Designing a nanobody against plant ribosomal protein L18

A lysine near the end of the chain marks one edge of this site on L18, a ribosomal protein from land plants. Beside it lie loops and a short helix bearing leucine and tyrosine. Every structure and outcome here is computed, with no binding measurements behind it.

Target: MLRRSAEFAPVCFHSNHSPMTRVTKYLKPYVLKMFFSNKYVSAQVVHSPTSTTVIAASSQEKLLRGELPNTADVAAAAKIGQILAERLKLKEIPAVAFELERGERYHGKRKALVDSLRESGVKLI

Starting nanobody: QVQLQESGGGLVQAGGSLRLSCAASGTISDLLIMGWYRQAPGKEREFVAAIFTNGRAYYADSVKGRFTISRDNAKNTVYLQMNSLKPEDTAVYYCAVNASEEGSEEYYEYWGQGTQVTVSS

Co-folded model of the target and the binder:
Amino acid sequence: MLRRSAEFAPVCFHSNHSPMTRVTKYLKPYVLKMFFSNKYVSAQVVHSPTSTTVIAASSQEKLLRGELPNTADVAAAAKIGQILAERLKLKEIPAVAFELERGERYHGKRKALVDSLRESGVKLI
Amino acid sequence: QVQLQESGGGLVQAGGSLRLSCAASGTISDLLIMGWYRQAPGKEREFVAAIFTNGRAYYADSVKGRFTISRDNAKNTVYLQMNSLKPEDTAVYYCAVNASEEGSEEYYEYWGQGTQVTVSS
Repeated sequence: MLRRSAEFAPVCFHSNHSPMTRVTKYLKPYVLKMFFSNKYVSAQVVHSPTSTTVIAASSQEKLLRGELPNTADVAAAAKIGQILAERLKLKEIPAVAFELERGERYHGKRKALVDSLRESGVKLI
Repeated sequence: QVQLQESGGGLVQAGGSLRLSCAASGTISDLLIMGWYRQAPGKEREFVAAIFTNGRAYYADSVKGRFTISRDNAKNTVYLQMNSLKPEDTAVYYCAVNASEEGSEEYYEYWGQGTQVTVSS
């Protein structure tokens, strides 16, 4: 079994380590997609095995436009996270995955939406 | 580190039943999804079934109605009840989980070594 030259402490090698293979869509079946524009915040949860949207929320929705003083700011993103969590719970989806795309960072509106979703009881994986 | 131990494989005649078990152990914080894949000789590994911590289960179309997945969260163990077995179900069955380790908020997929299921006609 291959041993890395920089190891400083006992490490379980090949016999104790379960290999990881990236078959993610069946063991990460629900994926969060977020969209931010100058006017609106939206998010959807996609069921990866079938490439279908199962849940969506947007600050363009009539009730949210009337409730939100700004439909595109950090507060709107947090509200969308709350709404998405409520809709996920109704469908009994306990966890969603998200991946930062190239150039995306975990701050601002994205952070607000994701943190709100987590605080509302949805696991982020 | 998460370790998976499958058991329950073997030889069975067509129409028969087997129950597979997989126990997860190690430094586990959250064992979010447990599931089963299988690989027949000369074929690609394929998804069989999986189940969330909350009991929500999902299946490949080829096994729906014949296989039932369940889990015992207190024992960190997943089961696959396989009924009405066909020769086409012959494969190595792998346990796989989506889990986080203690001290980490990140989730990874971990795989077992596999257990052979052979269905004779």

Numbering is sequential along each chain rather than by an antibody scheme. The nanobody's binding loops are CDR1, CDR2 and CDR3, and each mutant is built on and compared with the parent, the best design so far.

1. Problem: The nanobody's Ile33, in CDR1, rests on target Leu27, while Glu106 in CDR3 has no steady partner. What happens with valine in place of Ile33 and proline in place of Glu106? Solution: The mutant ranks far lower. Val33 still reaches Leu27, but the nanobody shifts, losing its hold on target Ala95 and Met20. Proline may constrain CDR3, though neither substitution is tested alone.

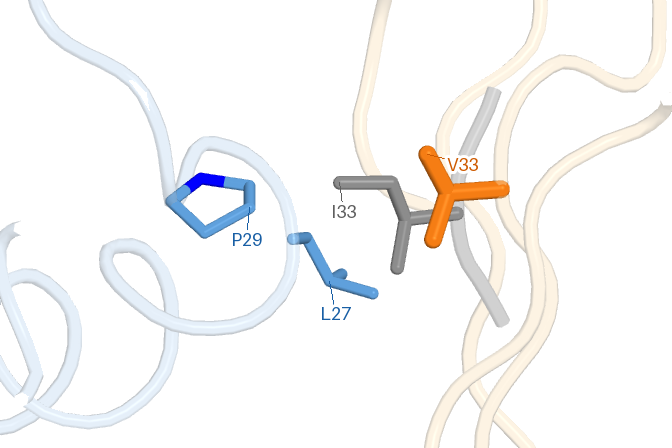
Valine in place of Ile33 near target Leu27 and Pro29, with the old side chain gray, the new one orange and the target blue. Each close-up shows one of several predicted models, with close polar atoms joined by dashes; a bond that most other predictions lack is treated as absent in the text.

2. Problem: Phe52 in CDR2 lies against target Pro29, Tyr30 and Pro94, and Tyr110 in CDR3 grazes target Ser18 and Pro19. How do tyrosine in place of Phe52 and phenylalanine in place of Tyr110 fare? Solution: They come out far behind in the prediction. Tyr52 loses Pro94, Phe110 finds no partner, and binder Tyr58 loses a backbone hydrogen bond. The added hydroxyl may fit poorly beside the prolines.

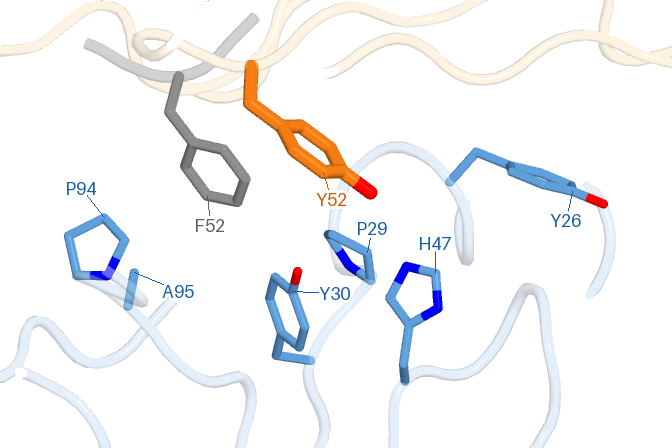
Tyrosine in place of Phe52, with target Pro29, Tyr30 and Pro94.

3. Problem: Leu32 touches target Ala95 and Ile125, Tyr58 meets target Pro29 and the Tyr26 backbone, and Glu109 lies on target Val23, Thr24 and Leu27. What about valine in place of Leu32, tryptophan in place of Tyr58 and phenylalanine in place of Glu109? Solution: The trio is computed to be favorable and becomes the parent. Val32 keeps Ile125, Trp58 adds packing against Tyr26, and Phe109 covers target Val11, Thr24, Leu27 and Lys28. Rings plausibly suit this largely nonpolar surface, but the credit is shared.

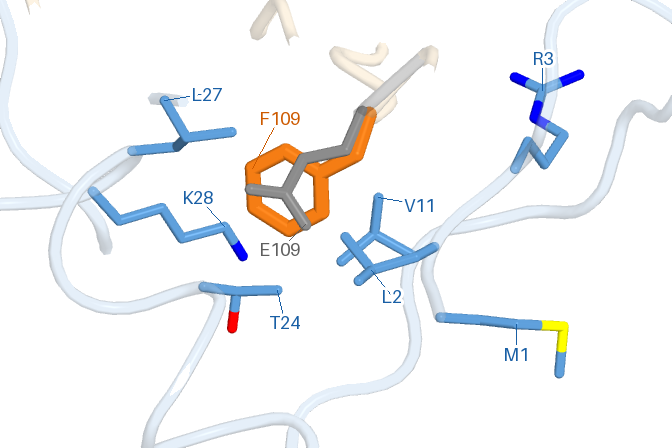
Phenylalanine in place of Glu109 near target Thr24, Leu27 and Lys28, with the old binder laid onto the new pose.

4. Problem: Neither Thr53 in CDR2 nor Glu101 in CDR3 holds the target steadily. What follows from glutamate in place of Thr53 and phenylalanine in place of Glu101? Solution: The mutant ranks higher, and both are carried forward. Glu53 forms a salt bridge, a pairing of opposite charges, with target Lys123. That is the likelier explanation, since Phe101 gains no contact.

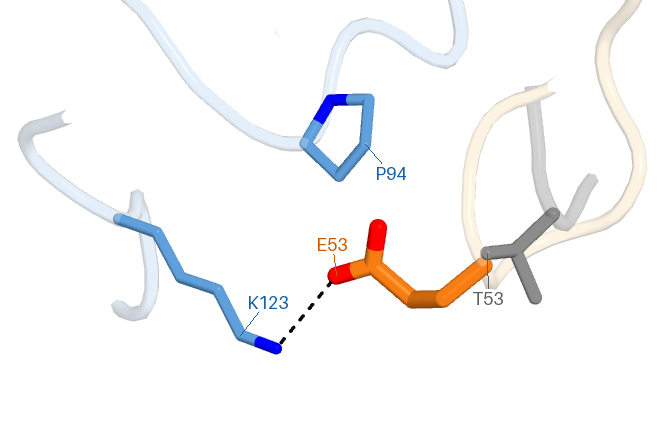
Glutamate in place of Thr53, with target Pro94 and Lys123.

5. Problem: Arg56 in CDR2 hydrogen-bonds to target Tyr30, and Phe109 covers target Thr24, Leu27 and Lys28. How does the model judge asparagine in place of Arg56 and glutamate in place of Phe109? Solution: It finds this mutant much less likely to bind. Asn56 bonds to the target's Glu92 backbone instead, and Glu109 retains only Thr24. Uncovering Leu27 and Lys28 is probably costly.

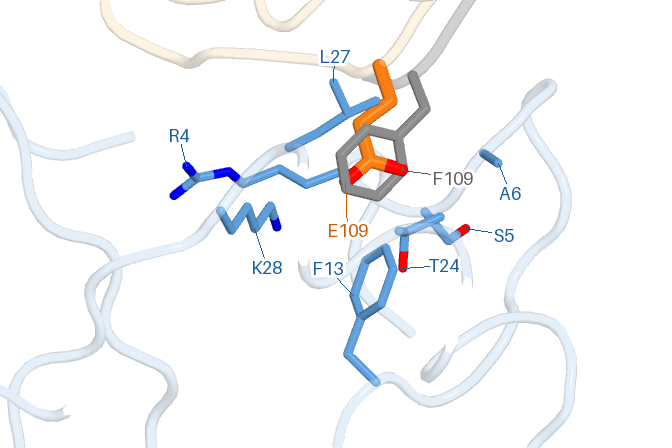
Glutamate in place of Phe109, with target Thr24, Leu27 and Lys28.

6. Problem: Glu53 pairs with target Lys123, while Tyr107 in CDR3 leans on target Leu124 and Ile125. What do aspartate in place of Glu53 and methionine in place of Tyr107 bring? Solution: The result is far inferior by the score. Asp53 keeps the salt bridge without the packing, Met107 loses Leu124, and binder Asn98 loses its bond to target Leu27. Reach and bulk may matter alongside charge.

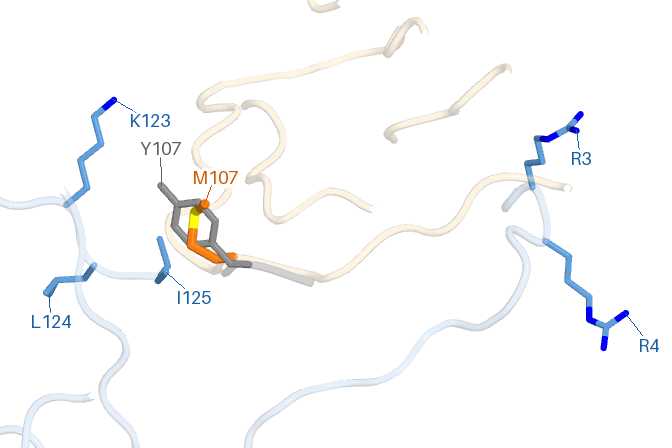
Methionine in place of Tyr107, with target Leu124 and Ile125.

7. Problem: In CDR3, Asn98 hydrogen-bonds to the target's Leu27 backbone, and Tyr108 has no lasting contact. What is the effect of arginine in place of Asn98 and serine in place of Tyr108? Solution: It is computed to be unfavorable. Arg98 touches target Lys28 and Ile125 but gives up the bond, and its positive charge probably repels Lys28. Ser108 stays unengaged.

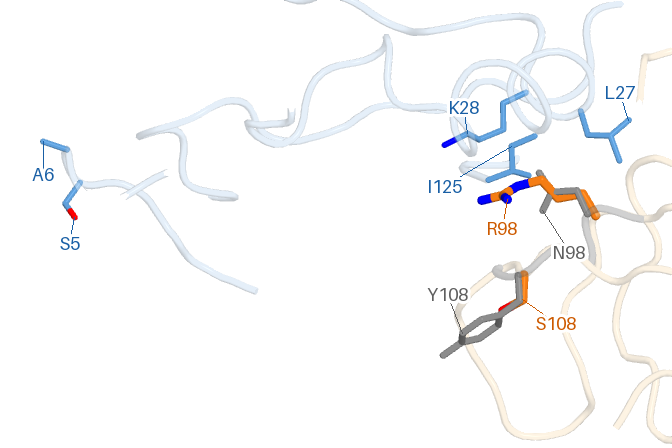
Arginine in place of Asn98 and serine in place of Tyr108, with target Leu27, Lys28 and Ile125.

8. Problem: Ile33 sits on target Leu27, Glu53 holds target Lys123, and Tyr110 is free. Where do leucine in place of Ile33, alanine in place of Glu53 and tryptophan in place of Tyr110 land? Solution: They land far behind in the prediction. Leu33 keeps Leu27 and Trp110 reaches target His14, but Ala53 cannot form the salt bridge, a likely part of the cost.

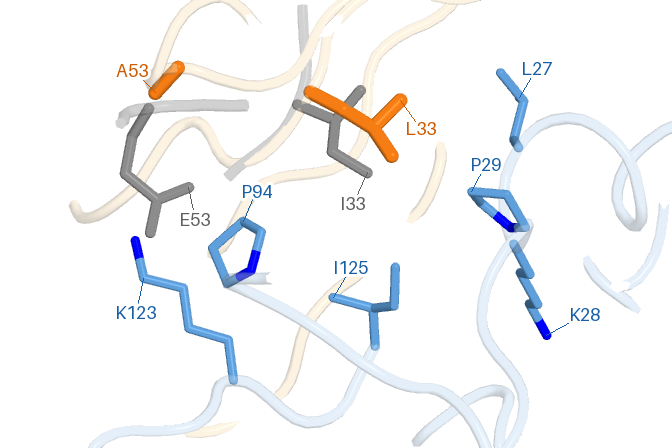
Leucine in place of Ile33 and alanine in place of Glu53, with target Leu27, Pro94 and Lys123.

9. Problem: Asp30 in CDR1 also forms a salt bridge with target Lys123, while Tyr110 makes no steady contact. What happens with threonine in place of both Asp30 and Tyr110? Solution: The mutant ranks lower. Thr30 touches Lys123 without pairing with its charge, Thr110 finds nothing, and Phe109 slips off target Lys28. The lysine seems to favor having both acidic partners.

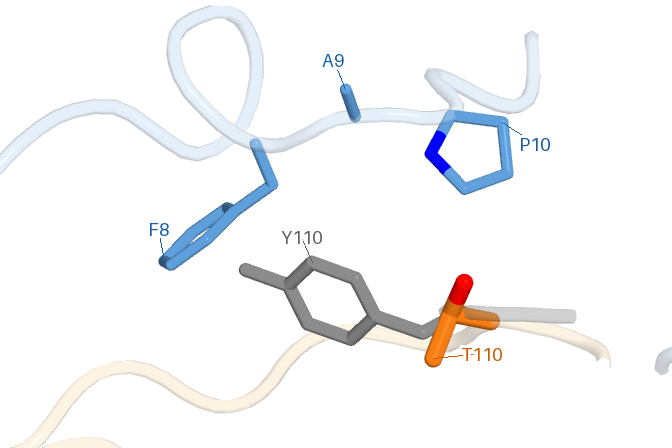
Threonine in place of Tyr110, with target Phe8, Ala9 and Pro10.

10. Problem: In CDR1, Asp30, Val32 and Ile33 meet target Lys123, Ile125 and Leu27, respectively. What of glutamate in place of Asp30, threonine in place of Val32 and methionine in place of Ile33? Solution: By the model, binding is far less likely. No reliable pose emerges, so contacts cannot explain the drop.

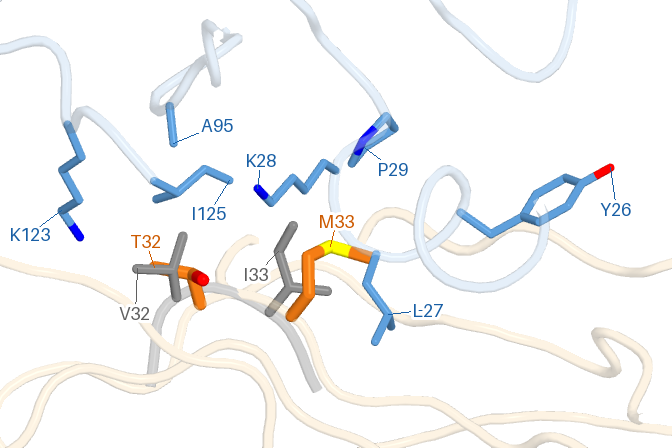
Methionine in place of Ile33 and threonine in place of Val32, with target Leu27 and Ile125.

11. Problem: Ile33 and Asn98 both engage target Leu27, and Tyr108 is unattached. How do leucine in place of Ile33, glutamine in place of Asn98 and valine in place of Tyr108 compare? Solution: Together they are strongly unfavorable in the calculation. Leu33 stays on Leu27 and Val108 is idle, while Gln98 trades the backbone bond for contact with target Ile125. As with arginine, a longer side chain seems ill suited to that bond.

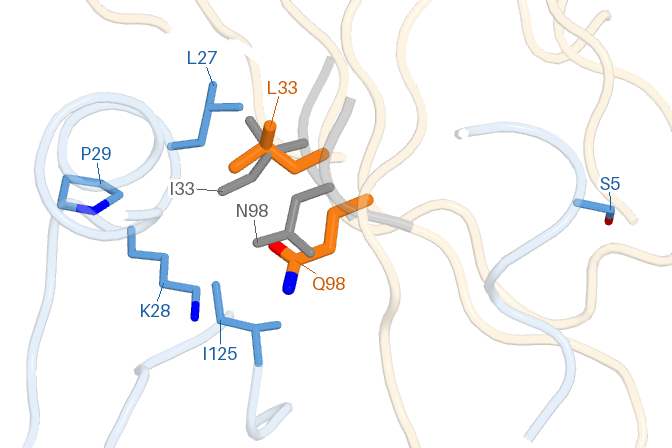
Glutamine in place of Asn98 and leucine in place of Ile33, with target Leu27, Lys28 and Ile125.

12. Problem: Asn54 in CDR2 meets target Pro94 and the Glu92 backbone, Glu106 is free, and Phe109 spans target Thr24, Leu27 and Lys28. What comes of aspartate in place of Asn54, tyrosine in place of Glu106 and tryptophan in place of Phe109? Solution: The mutant is inferior by the score. Tyr106 finds target Ala9 and Val11, but Trp109 loses Lys28 and Asp54 lets go entirely. Unlike asparagine, a charged aspartate cannot donate a hydrogen bond, which may explain its detachment.

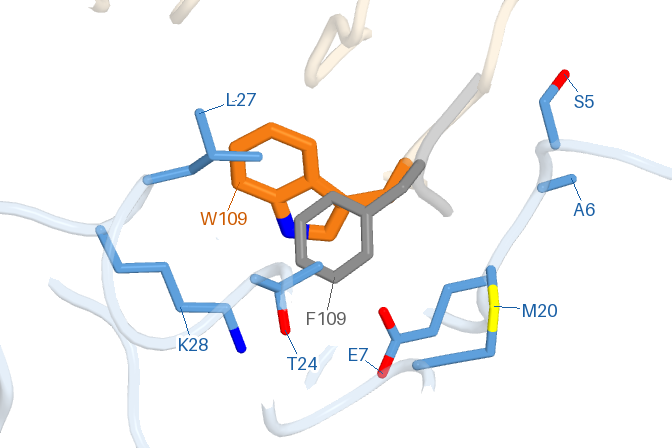
Tryptophan in place of Phe109, with target Thr24, Leu27 and Lys28.

13. Problem: Asp30 pairs with target Lys123, Tyr107 covers target Leu124 and Ile125, and Phe109 lies over target Leu27 and its neighbors. What about tyrosine in place of Asp30, tryptophan in place of Tyr107 and tyrosine in place of Phe109? Solution: This combination ranks far lower, and the model cannot place it with confidence. Crowding or the lost charge could be responsible.

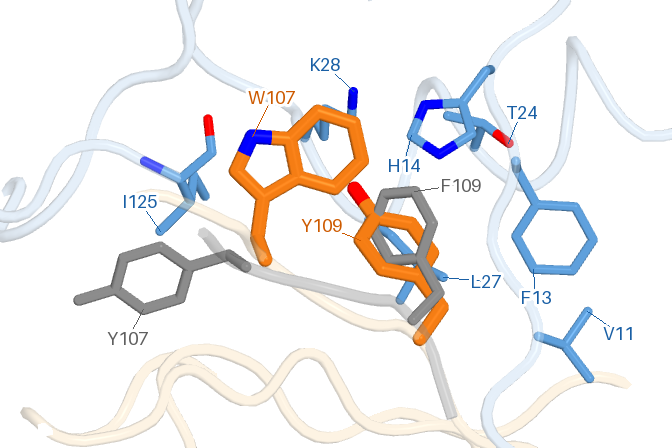
Tyrosine in place of Phe109 and tryptophan in place of Tyr107, with target Leu27, Lys28 and Ile125.

14. Problem: Ile33 touches target Leu27, and Phe52 touches target Tyr30 and Pro94. How do valine in place of Ile33 and leucine in place of Phe52 fare? Solution: They come out ahead in the prediction and form the new parent. Val33 keeps Leu27, Leu52 keeps Pro94, and Trp58 gains target Pro49. Smaller side chains may let the nanobody settle differently. Val33 also appeared in the first mutant, so its effect may depend on its company.

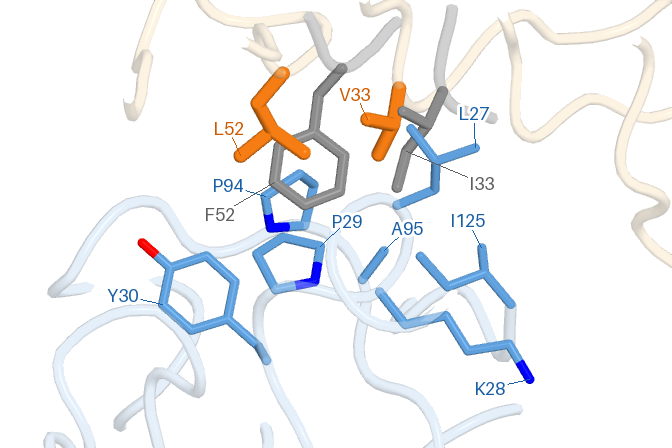
Valine in place of Ile33 and leucine in place of Phe52, with target Leu27, Tyr30 and Pro94.

15. Problem: Ser29 in CDR1 has no steady partner, and Arg56 hydrogen-bonds to target Tyr30 and the Lys91 backbone. What happens with tyrosine in place of Ser29 and glutamate in place of Arg56? Solution: The ranking is about level, so the parent stays. Binder Tyr29 finds no contact, while Glu56 bonds to target Tyr30 and His47. Hydrogen bonding may count for more here than the sign of the charge.

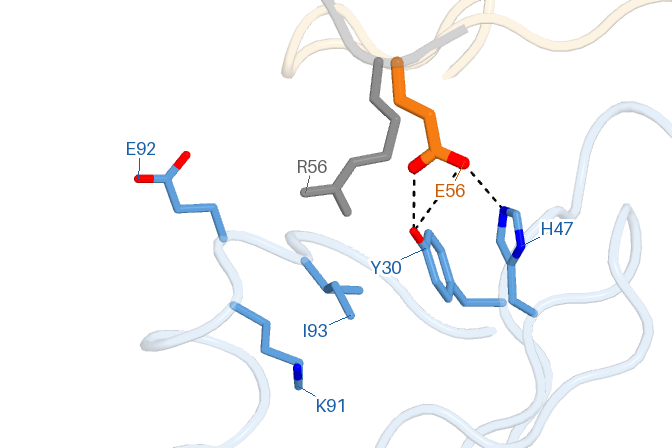
Glutamate in place of Arg56, with target Tyr30, His47 and Lys91.

The best design is mutant 14, which ranks far higher than the start and has a confidently predicted interface. It carries Val32, Val33, Leu52, Glu53, Trp58, Phe101 and Phe109.

Final nanobody: QVQLQESGGGLVQAGGSLRLSCAASGTISDLVVMGWYRQAPGKEREFVAAILENGRAWYADSVKGRFTISRDNAKNTVYLQMNSLKPEDTAVYYCAVNASFEGSEEYYFYWGQGTQVTVSS

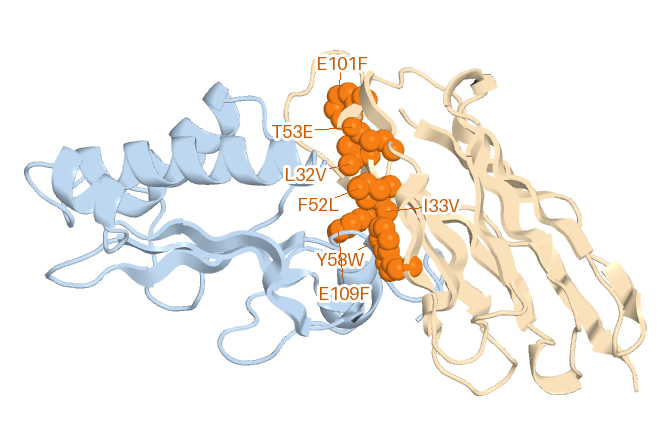
The final complex, with the target pale blue, the binder pale orange and the side chains that differ from the start as orange spheres.

Substitutions came in groups, so the lessons are inferences. The predictions favor two acids, binder Asp30 and Glu53, around target Lys123. They favor nonpolar cover for target Leu27 from binder Val33 and Phe109, with Asn98 bonded to its backbone. Binder Trp58 and framework Phe47 flank target Tyr26, while binder Val32 and Tyr107 cover target Ile125. In CDR2, the model prefers a compact Leu52 on target Pro94, Asn54 at the target's Glu92 backbone, and a hydrogen-bonding side chain at 56 for target Tyr30.

The predictions argue against removing either acid, shortening Glu53, or lengthening Asn98, especially with a positive charge beside target Lys28. Mutants with a charge or a ring larger than phenylalanine at binder position 109 also rank lower.